The target was the alanine acetyl transferase (YoaA protein) from Loigolactobacillus.

Target sequence: MKFELYHPMMSTNYTLDWLTQTPLKQIKAALPSQSSMTATAQQINQAMQLIMHNQALIWGITHRQTKTFCGIVRLDISPDQQATLKFSYRQQTLTLAAQLEIIAYLAAFTFKQLKLQRFVVNTANSAVGLRRQLLTQNYSPSKEKIYLIKNK

Starting minibinder sequence: SEEDEDRLEELIEEPSRKQKREMRRYRREFGTFEEIRRLPRRRREEARRERARLMRDFLAATDAIIAAFLQ

In silico complex, binder last:
């Protein structure tokens, strides 16, 4: 399965697509680091290389109605049939509602299209309330409490 | 710095203009994402492969420029 063929994908309110579809300055402004423009460009090219080598699925997140770039979501696929989701965004550019919508969308993608057995959310630096909401939705905490696990 | 940012933008300007022209041709041939979803399976697969190829070409062009810029 070629990861590059999963761009774009669309949830109810968000488009997940290649980062090259977003102006470089907008990406830099929405990421948590204080990276230079050059470092931001390197990060984008490194993300493209990971996708094209089937090492990670990485998408820029855009709210379709406002055309606002909200951040990045990454899905790492492990050999033990697990996908791990992490968001990267600055301040409050990615709301709790957006995170819940994209998580539900990518969980379904993980189980139905990737045919994997486990879906994990890395809640480090996530929106306030995300962990509590996911625990009501059949997610279980790992020993390291920042990871929430959903089995197929 | 602002000078470094302006210089990087200048160096990638031609690859960026080329990618925009190629994406316009892509959109003319295959349409919007919603239109592509309605194409026959063989054409949808072709559209996805072509889009990925255009992104790979952009990566190849810009990766060398960024690497040289940092030297």
């Amino acid at each position: 399965m070629k990861f590059e063929l999963y761009h774009p994908m669309m949830s109810t309110n968000y488009t997940l697509d290649w980062l090259t579809q977003t102006p470089l300055k907008q990406i830099k402004a929405a990421l948590p680091s204080q990276s230079s423009m050059t470092a931001t460009a390197q990060q984008i090219n490194q993300a493209m290389q990971l996708i094209m080598h089937n090492q990670a699925l990485i998408w820029g997140i855009t709210h379709r109605q406002t055309k606002t770039f909200c951040g990045i979501v990454r899905l790492d696929i492990s050999p033990d049939q697990q996908a791990t989701l992490k968001f990267s965004y600055r301040q409050q550019t990615l709301t709790l509602a957006a995170q819940l919508e994209i998580i539900a969308y990518l969980a379904a993608f993980t189980f139905k299209q990737l045919k994997l057995q486990r879906f994990v959310v890395n809640t480090a630096n996530s929106a306030v309330g995300l962990r509590r909401q996911l625990l009501t939705q059949n997610y279980s905490p790992s020993k390291e409490k920042i990871y929430l696990i959903k089995n197929k | 710095s602002e000078e470094d940012e302006d210089r990087l933008e200048e160096l990638i300007e031609e690859p960026s203009r080329k990618q925009k022209r190629e994406m316009r041709r892509y959109r003319r041939e295959f349409g919007t994402f919603e239109e592509i979803r309605r194409l026959p399976r063989r054409r949808r697969e072709e559209a996805r492969r072509e889009r990925a190829r255009l992104m790979r070409d952009f990566l190849a062009a810009t990766d060398a420029i960024i690497a040289a810029f940092l030297q």

All structures and binding effects described here were predicted by computation, and none was measured.

Round 1 changed binder methionine 55 to aspartate and arginine 56 to alanine, and the variant ranked far lower than the starting design, which remained the baseline. In the binder's third helix, Met55 had rested against target Trp18, while Arg56 had formed a salt bridge with target Glu4 and touched Met52. The variant could not be placed reliably, but a charge beside the tryptophan and the lost salt bridge were both plausible costs.

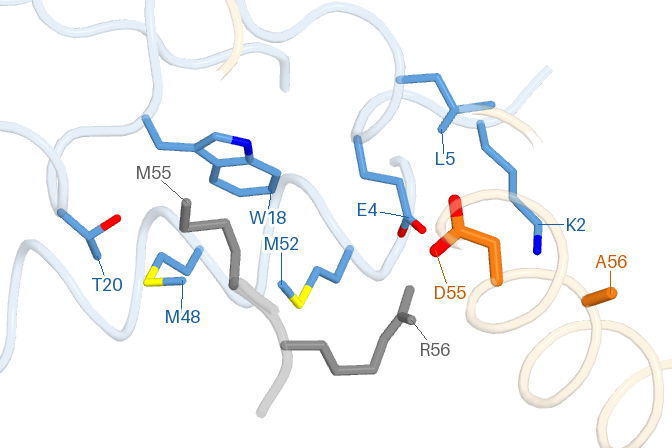
Methionine 55 to aspartate and arginine 56 to alanine, overlaid on the baseline pose, with old side chains gray, new ones orange and target residues, including Glu4, Trp18 and Met52, blue. Here and below, any dashes link polar atoms that lie close in one sampled model; some don't hold up in repeat predictions, and the text doesn't count them.

Round 2 combined leucine 8 to arginine with aspartate 63 to valine, and predicted binding was reduced. Leu8, in the first helix, had lain against target Met37 and Thr38, whereas Asp63 had only grazed target Asn45 and Gln49. No dependable pose emerged, so the idea that arginine spoiled a nonpolar contact remained an inference.

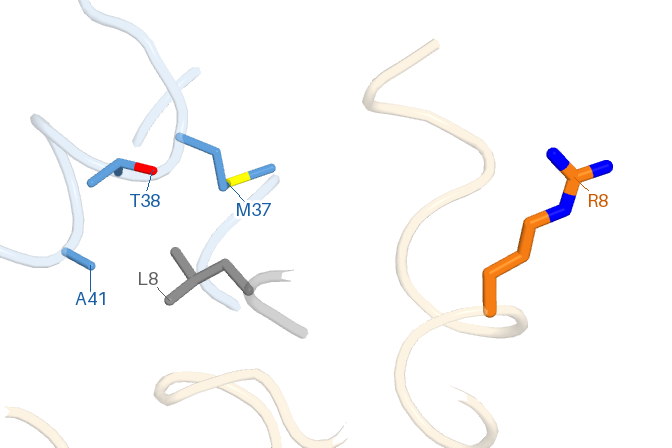
Leucine 8 to arginine, overlaid on the baseline pose near target Met37, Thr38 and Ala41.

In round 3, phenylalanine 33 to serine, glutamate 34 to arginine and arginine 56 to proline were together computed to be strongly unfavorable. From the second helix, Phe33 had covered target Pro8 and Met10, and Glu34 had brushed the latter. The new binding mode was uncertain. Serine removed an aromatic surface, and proline, lacking a backbone amide hydrogen, may have disrupted the third helix.

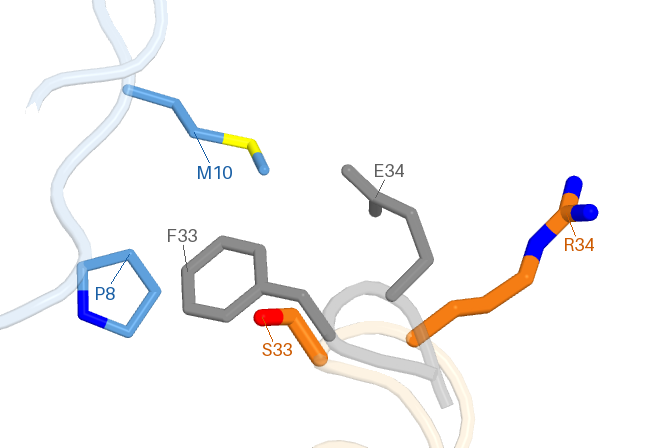
Phenylalanine 33 to serine and glutamate 34 to arginine, overlaid on the baseline pose near target Pro8 and Met10.

Round 4 changed phenylalanine 58 to glutamine, leucine 59 to threonine and threonine 62 to serine, a set expected to reduce affinity greatly. Phe58 had contacted target Thr20, Leu59 had nestled among target Asn45, Met48, Gln49 and Met52, and Thr62 had hydrogen-bonded to that asparagine. The variant had no convincing pose, perhaps because this helix face had lost too much hydrophobic bulk.

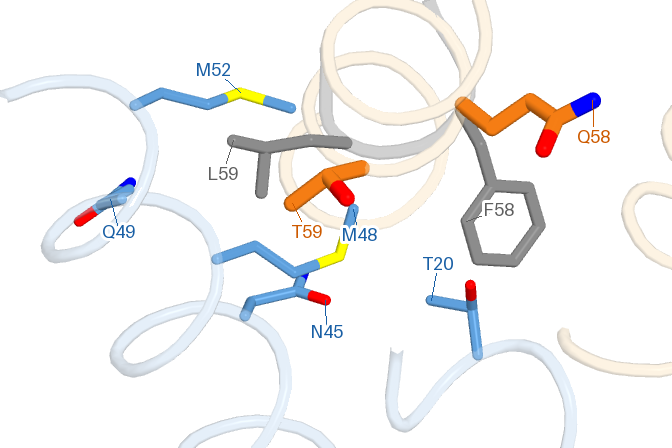
Leucine 59 to threonine and phenylalanine 58 to glutamine, overlaid on the baseline pose near target Thr20, Asn45 and Met48.

Round 5 made a single edit, arginine 51 to tyrosine, and predicted binding was greatly improved. Arg51, in the third helix, had touched target Pro8, hydrogen-bonded to the His7 backbone and formed a salt bridge with Asp17. Tyrosine lay against target His7, Pro8, Asp17 and Trp18 and hydrogen-bonded to Asp17. Its ring probably suited these ring-bearing neighbors, while its hydroxyl could still satisfy the aspartate. This variant became the baseline.

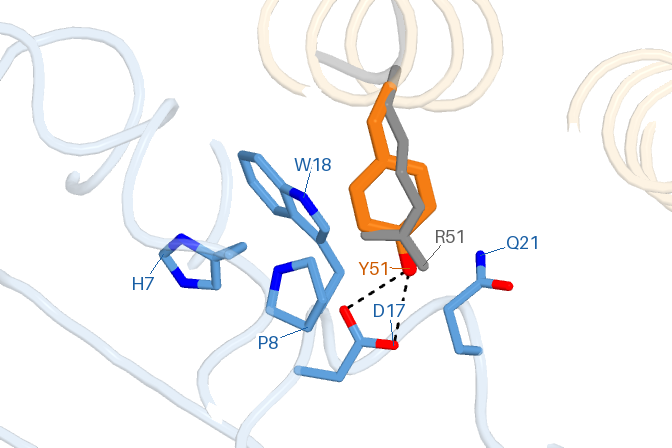
Arginine 51 to tyrosine, with target His7, Pro8, Asp17 and Trp18.

With methionine 55 to tryptophan and leucine 59 to phenylalanine in round 6, the modelled interface deteriorated. Trp55 reached target Thr20, Met48 and Met52 as well as Trp18, and Phe59 added target Gln49. However, the binder shifted, gaining first-helix contacts but losing second-helix contacts with target Pro8 and Met10. The larger rings may have been accommodated at the expense of the overall fit.

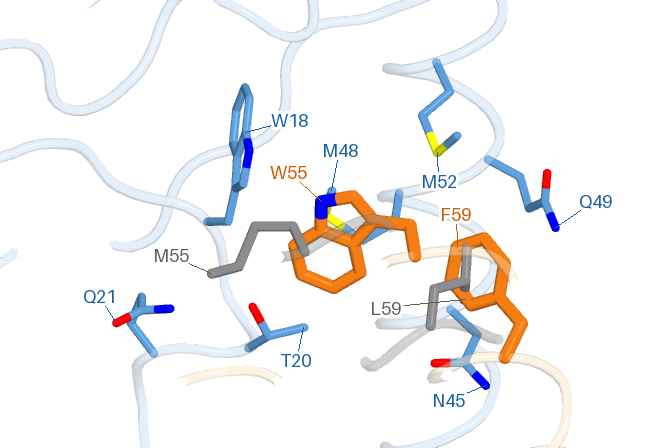
Methionine 55 to tryptophan and leucine 59 to phenylalanine, with target Trp18, Met48 and Met52.

Round 7 changed glutamate 5 to aspartate, methionine 23 to lysine and arginine 48 to glutamate, and ranked lower. Asp5 stayed against target Met37 but lost a salt bridge to Lys28. Lys23, like the methionine, hardly reached the target, and Glu48 touched target Leu5 without the arginine's hydrogen bond to its backbone. The pose moved, and binder Glu9 lost its salt bridge to target Lys25, so forfeited polar contacts were a possible cause.

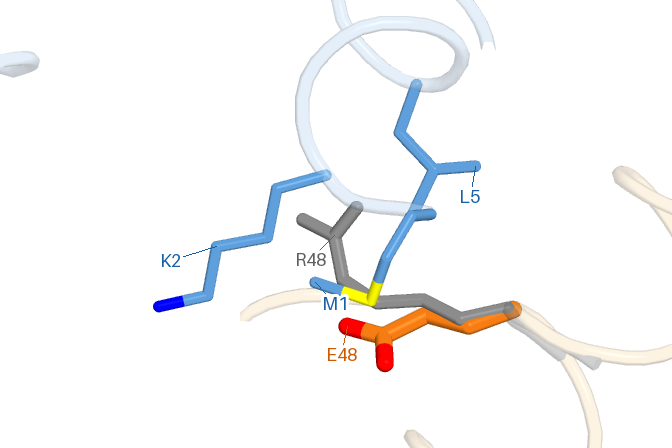
Arginine 48 to glutamate near target Met1, Lys2 and Leu5, with the old binder overlaid on the new pose.

Round 8 joined glutamate 5 to aspartate with arginine 27 to glutamate and phenylalanine 58 to tyrosine, and ranked higher. Asp5 traded the salt bridge with target Lys28 for a hydrogen bond to the Met37 backbone. Position 27 made no lasting contact before or after, and Tyr58 kept the contact with target Thr20. The backbone bond may have helped, though no edit was isolated. All three entered the baseline.

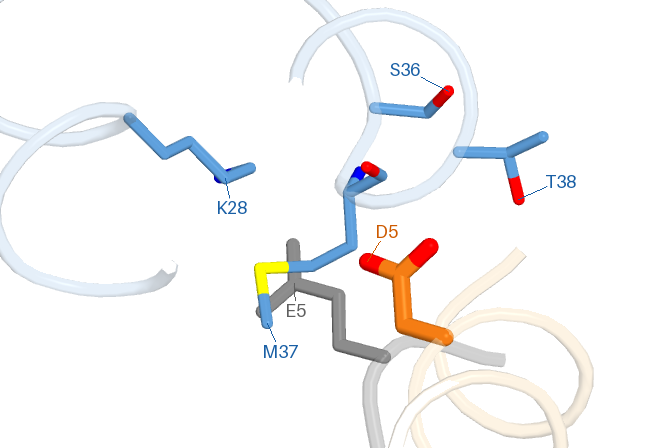
Glutamate 5 to aspartate, with target Lys28 and Met37.

Round 9 applied methionine 23 to lysine and arginine 48 to glutamate, and the modelled interface improved, making this the baseline. Where Met23 had skimmed target Gln21, Lys23 formed a salt bridge with target Asp17, hydrogen-bonded to His7 and lay along Trp18 and Gln21. Glu48 kept contact with target Leu5 and bonded to the Lys2 backbone as the binder shifted.

This variant differed from that of round 7 only by Glu27 and Tyr58, so context mattered. Removing the positive Arg27, one helical turn away, may have made it easier for Lys23 to settle.

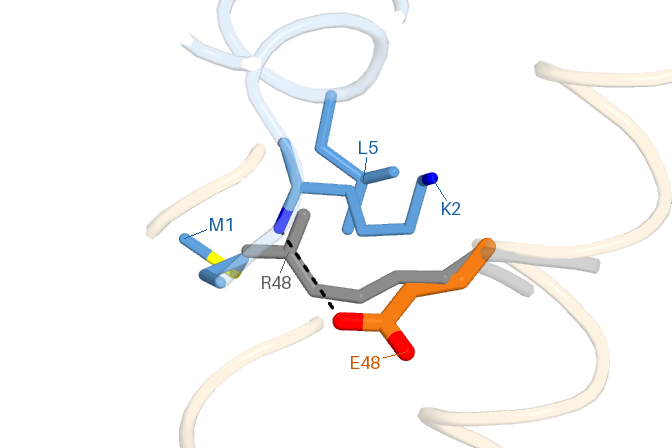
Arginine 48 to glutamate beside target Lys2 and Leu5, with the previous binder superimposed on the new pose.

In round 10, methionine 55 to leucine left predicted binding essentially unchanged. Leucine preserved the contacts with target Glu4, Trp18, Met48 and Met52, missing only Ile51. A nonpolar side chain of similar size apparently sufficed, and the baseline kept methionine.

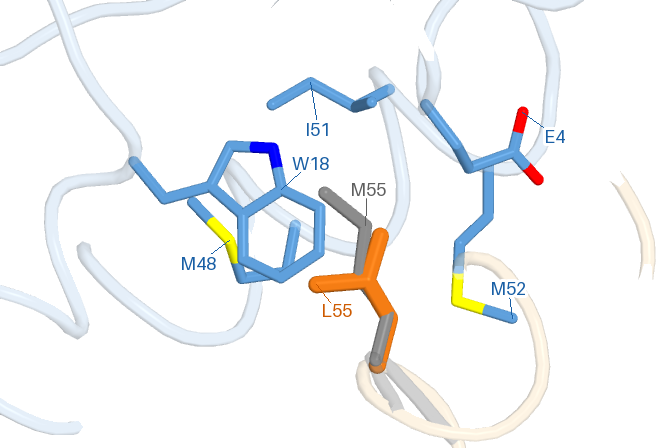
Methionine 55 to leucine, with target Trp18, Met48, Ile51 and Met52.

Glutamate 9 to methionine, in round 11, was computed to be roughly neutral and was not retained. Glu9 had hydrogen-bonded to the backbone of target Leu24 and Lys25. Methionine gave up those bonds but still touched both residues and reached target Met37, so added nonpolar contact may have offset the loss.

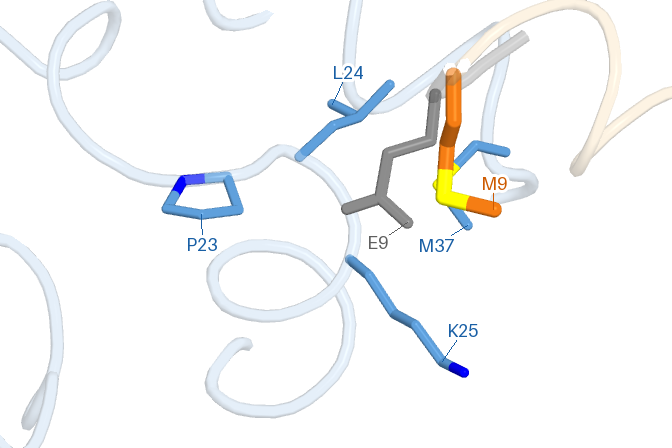
Glutamate 9 to methionine, with target Leu24, Lys25 and Met37.

Round 12 changed lysine 23 to tyrosine, glutamate 27 to tryptophan and phenylalanine 33 to leucine, and predicted binding was sharply reduced. Tyr23 touched only target His7, without the lysine's hydrogen bond or salt bridge, and Trp27 lost the glutamate's hydrogen bond to that histidine. Leu33 kept target Met1 and Tyr6 and gained Leu5, but no longer reached Met9, Phe109 or Gln113. Any of these losses could have contributed.

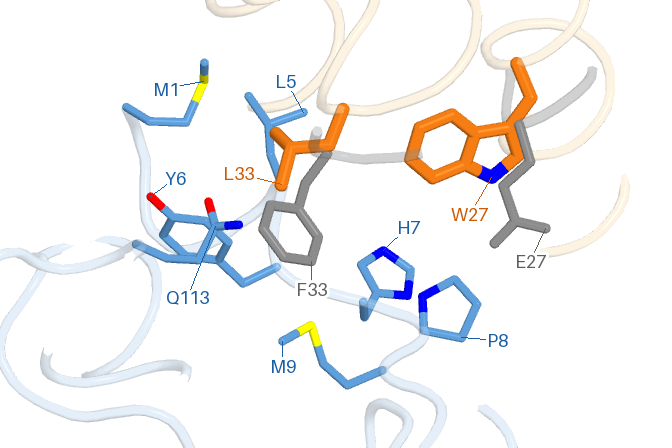
Phenylalanine 33 to leucine and glutamate 27 to tryptophan, with target Met1, Tyr6, His7 and Met9.

Round 13, arginine 56 to serine, ranked about level with the baseline, which stood. By then Arg56 contacted only target Met52, without its original salt bridge to Glu4. Serine scarcely reached that methionine, suggesting that the contact contributed little in this pose.

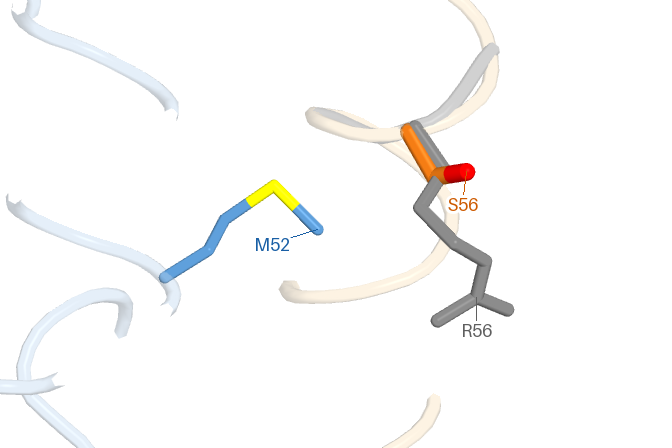
Arginine 56 to serine, with target Met52.

In round 14, leucine 8 to tyrosine was expected to reduce affinity substantially. Leucine had fitted against target Leu24, Met37 and Thr38, and tyrosine exchanged Thr38 for Ala41. Next door, binder Glu9 lost its hydrogen bonds to the target backbone, though it regained a salt bridge to Lys25. Since round 11 had tolerated losing those bonds, a poor fit of the larger, more polar ring seemed the likelier explanation.

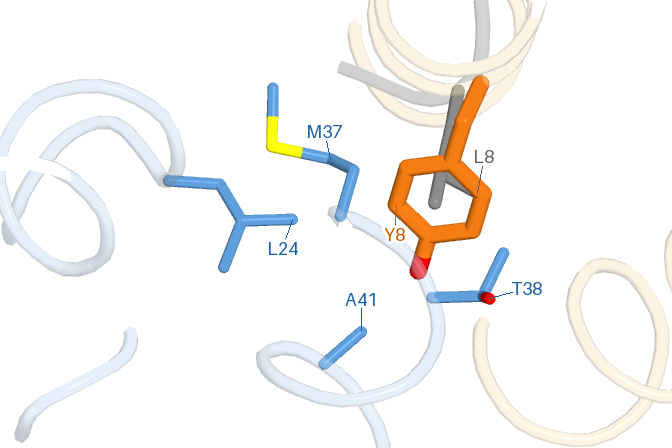
Leucine 8 to tyrosine, with target Leu24, Met37, Thr38 and Ala41.

Round 15 changed arginine 37 to leucine, and predicted binding was about the same, so arginine stayed. Its hydrogen bonds from the second helix to target Tyr6 and Gln113 gave way to a leucine contact with target Met1. Those bonds may have offered little advantage over bonds to water.

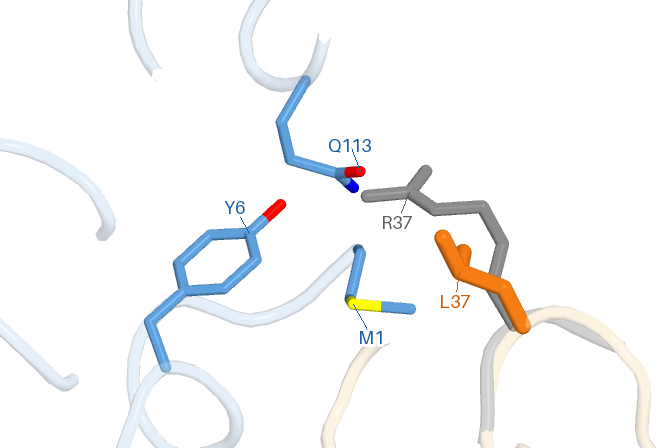
Arginine 37 to leucine, with target Met1, Tyr6 and Gln113.

Leucine 70 to glycine, in round 16, left the ranking effectively unchanged and was not adopted. Leu70 had leaned on target Thr38, whereas glycine made no persistent contact. This end of the third helix was probably peripheral to the interface.

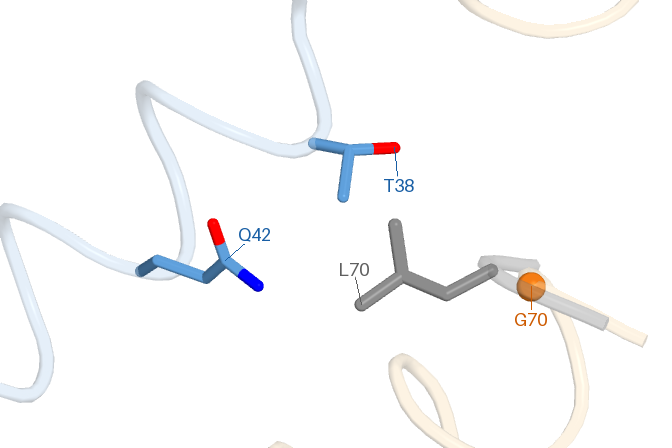
Leucine 70 to glycine, with target Thr38 and Gln42.

The best design was the baseline set in round 9, which ranked far higher than the start and had a confidently predicted interface. It carried glutamate 5 to aspartate, methionine 23 to lysine, arginine 27 to glutamate, arginine 48 to glutamate, arginine 51 to tyrosine and phenylalanine 58 to tyrosine.

Final sequence: SEEDDDRLEELIEEPSRKQKREKRRYEREFGTFEEIRRLPRRRREEAEREYARLMRDYLAATDAIIAAFLQ

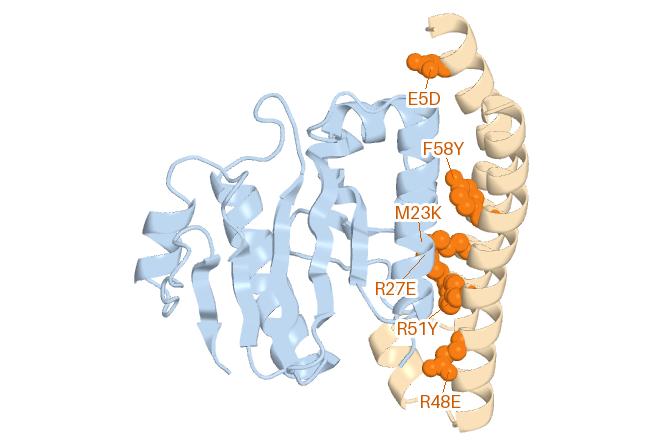
The final complex, with the target pale blue, the binder pale orange and side chains differing from the start as orange spheres.

For this target, the predictions most clearly favored tyrosine at binder position 51, against target His7 and Trp18, and a compact hydrophobic leucine at position 8, against target Leu24, Met37 and Thr38. Position 55 accepted methionine or leucine among target Trp18, Met48 and Met52. Grouped edits gave less direct support to Lys23 paired with target Asp17, acidic residues at binder positions 5, 27 and 48, aromatic rings at 33 and 58, and leucine at 59.

The predictions disfavored tyrosine at position 8, along with combinations that put charge at 8 or 55, large rings at both 55 and 59 or both 23 and 27, smaller polar residues at 33, 58 or 59, or proline within the third helix. Binder positions 9, 37, 56 and 70 each tolerated a change of chemistry, making them the likeliest places to vary without reducing predicted binding.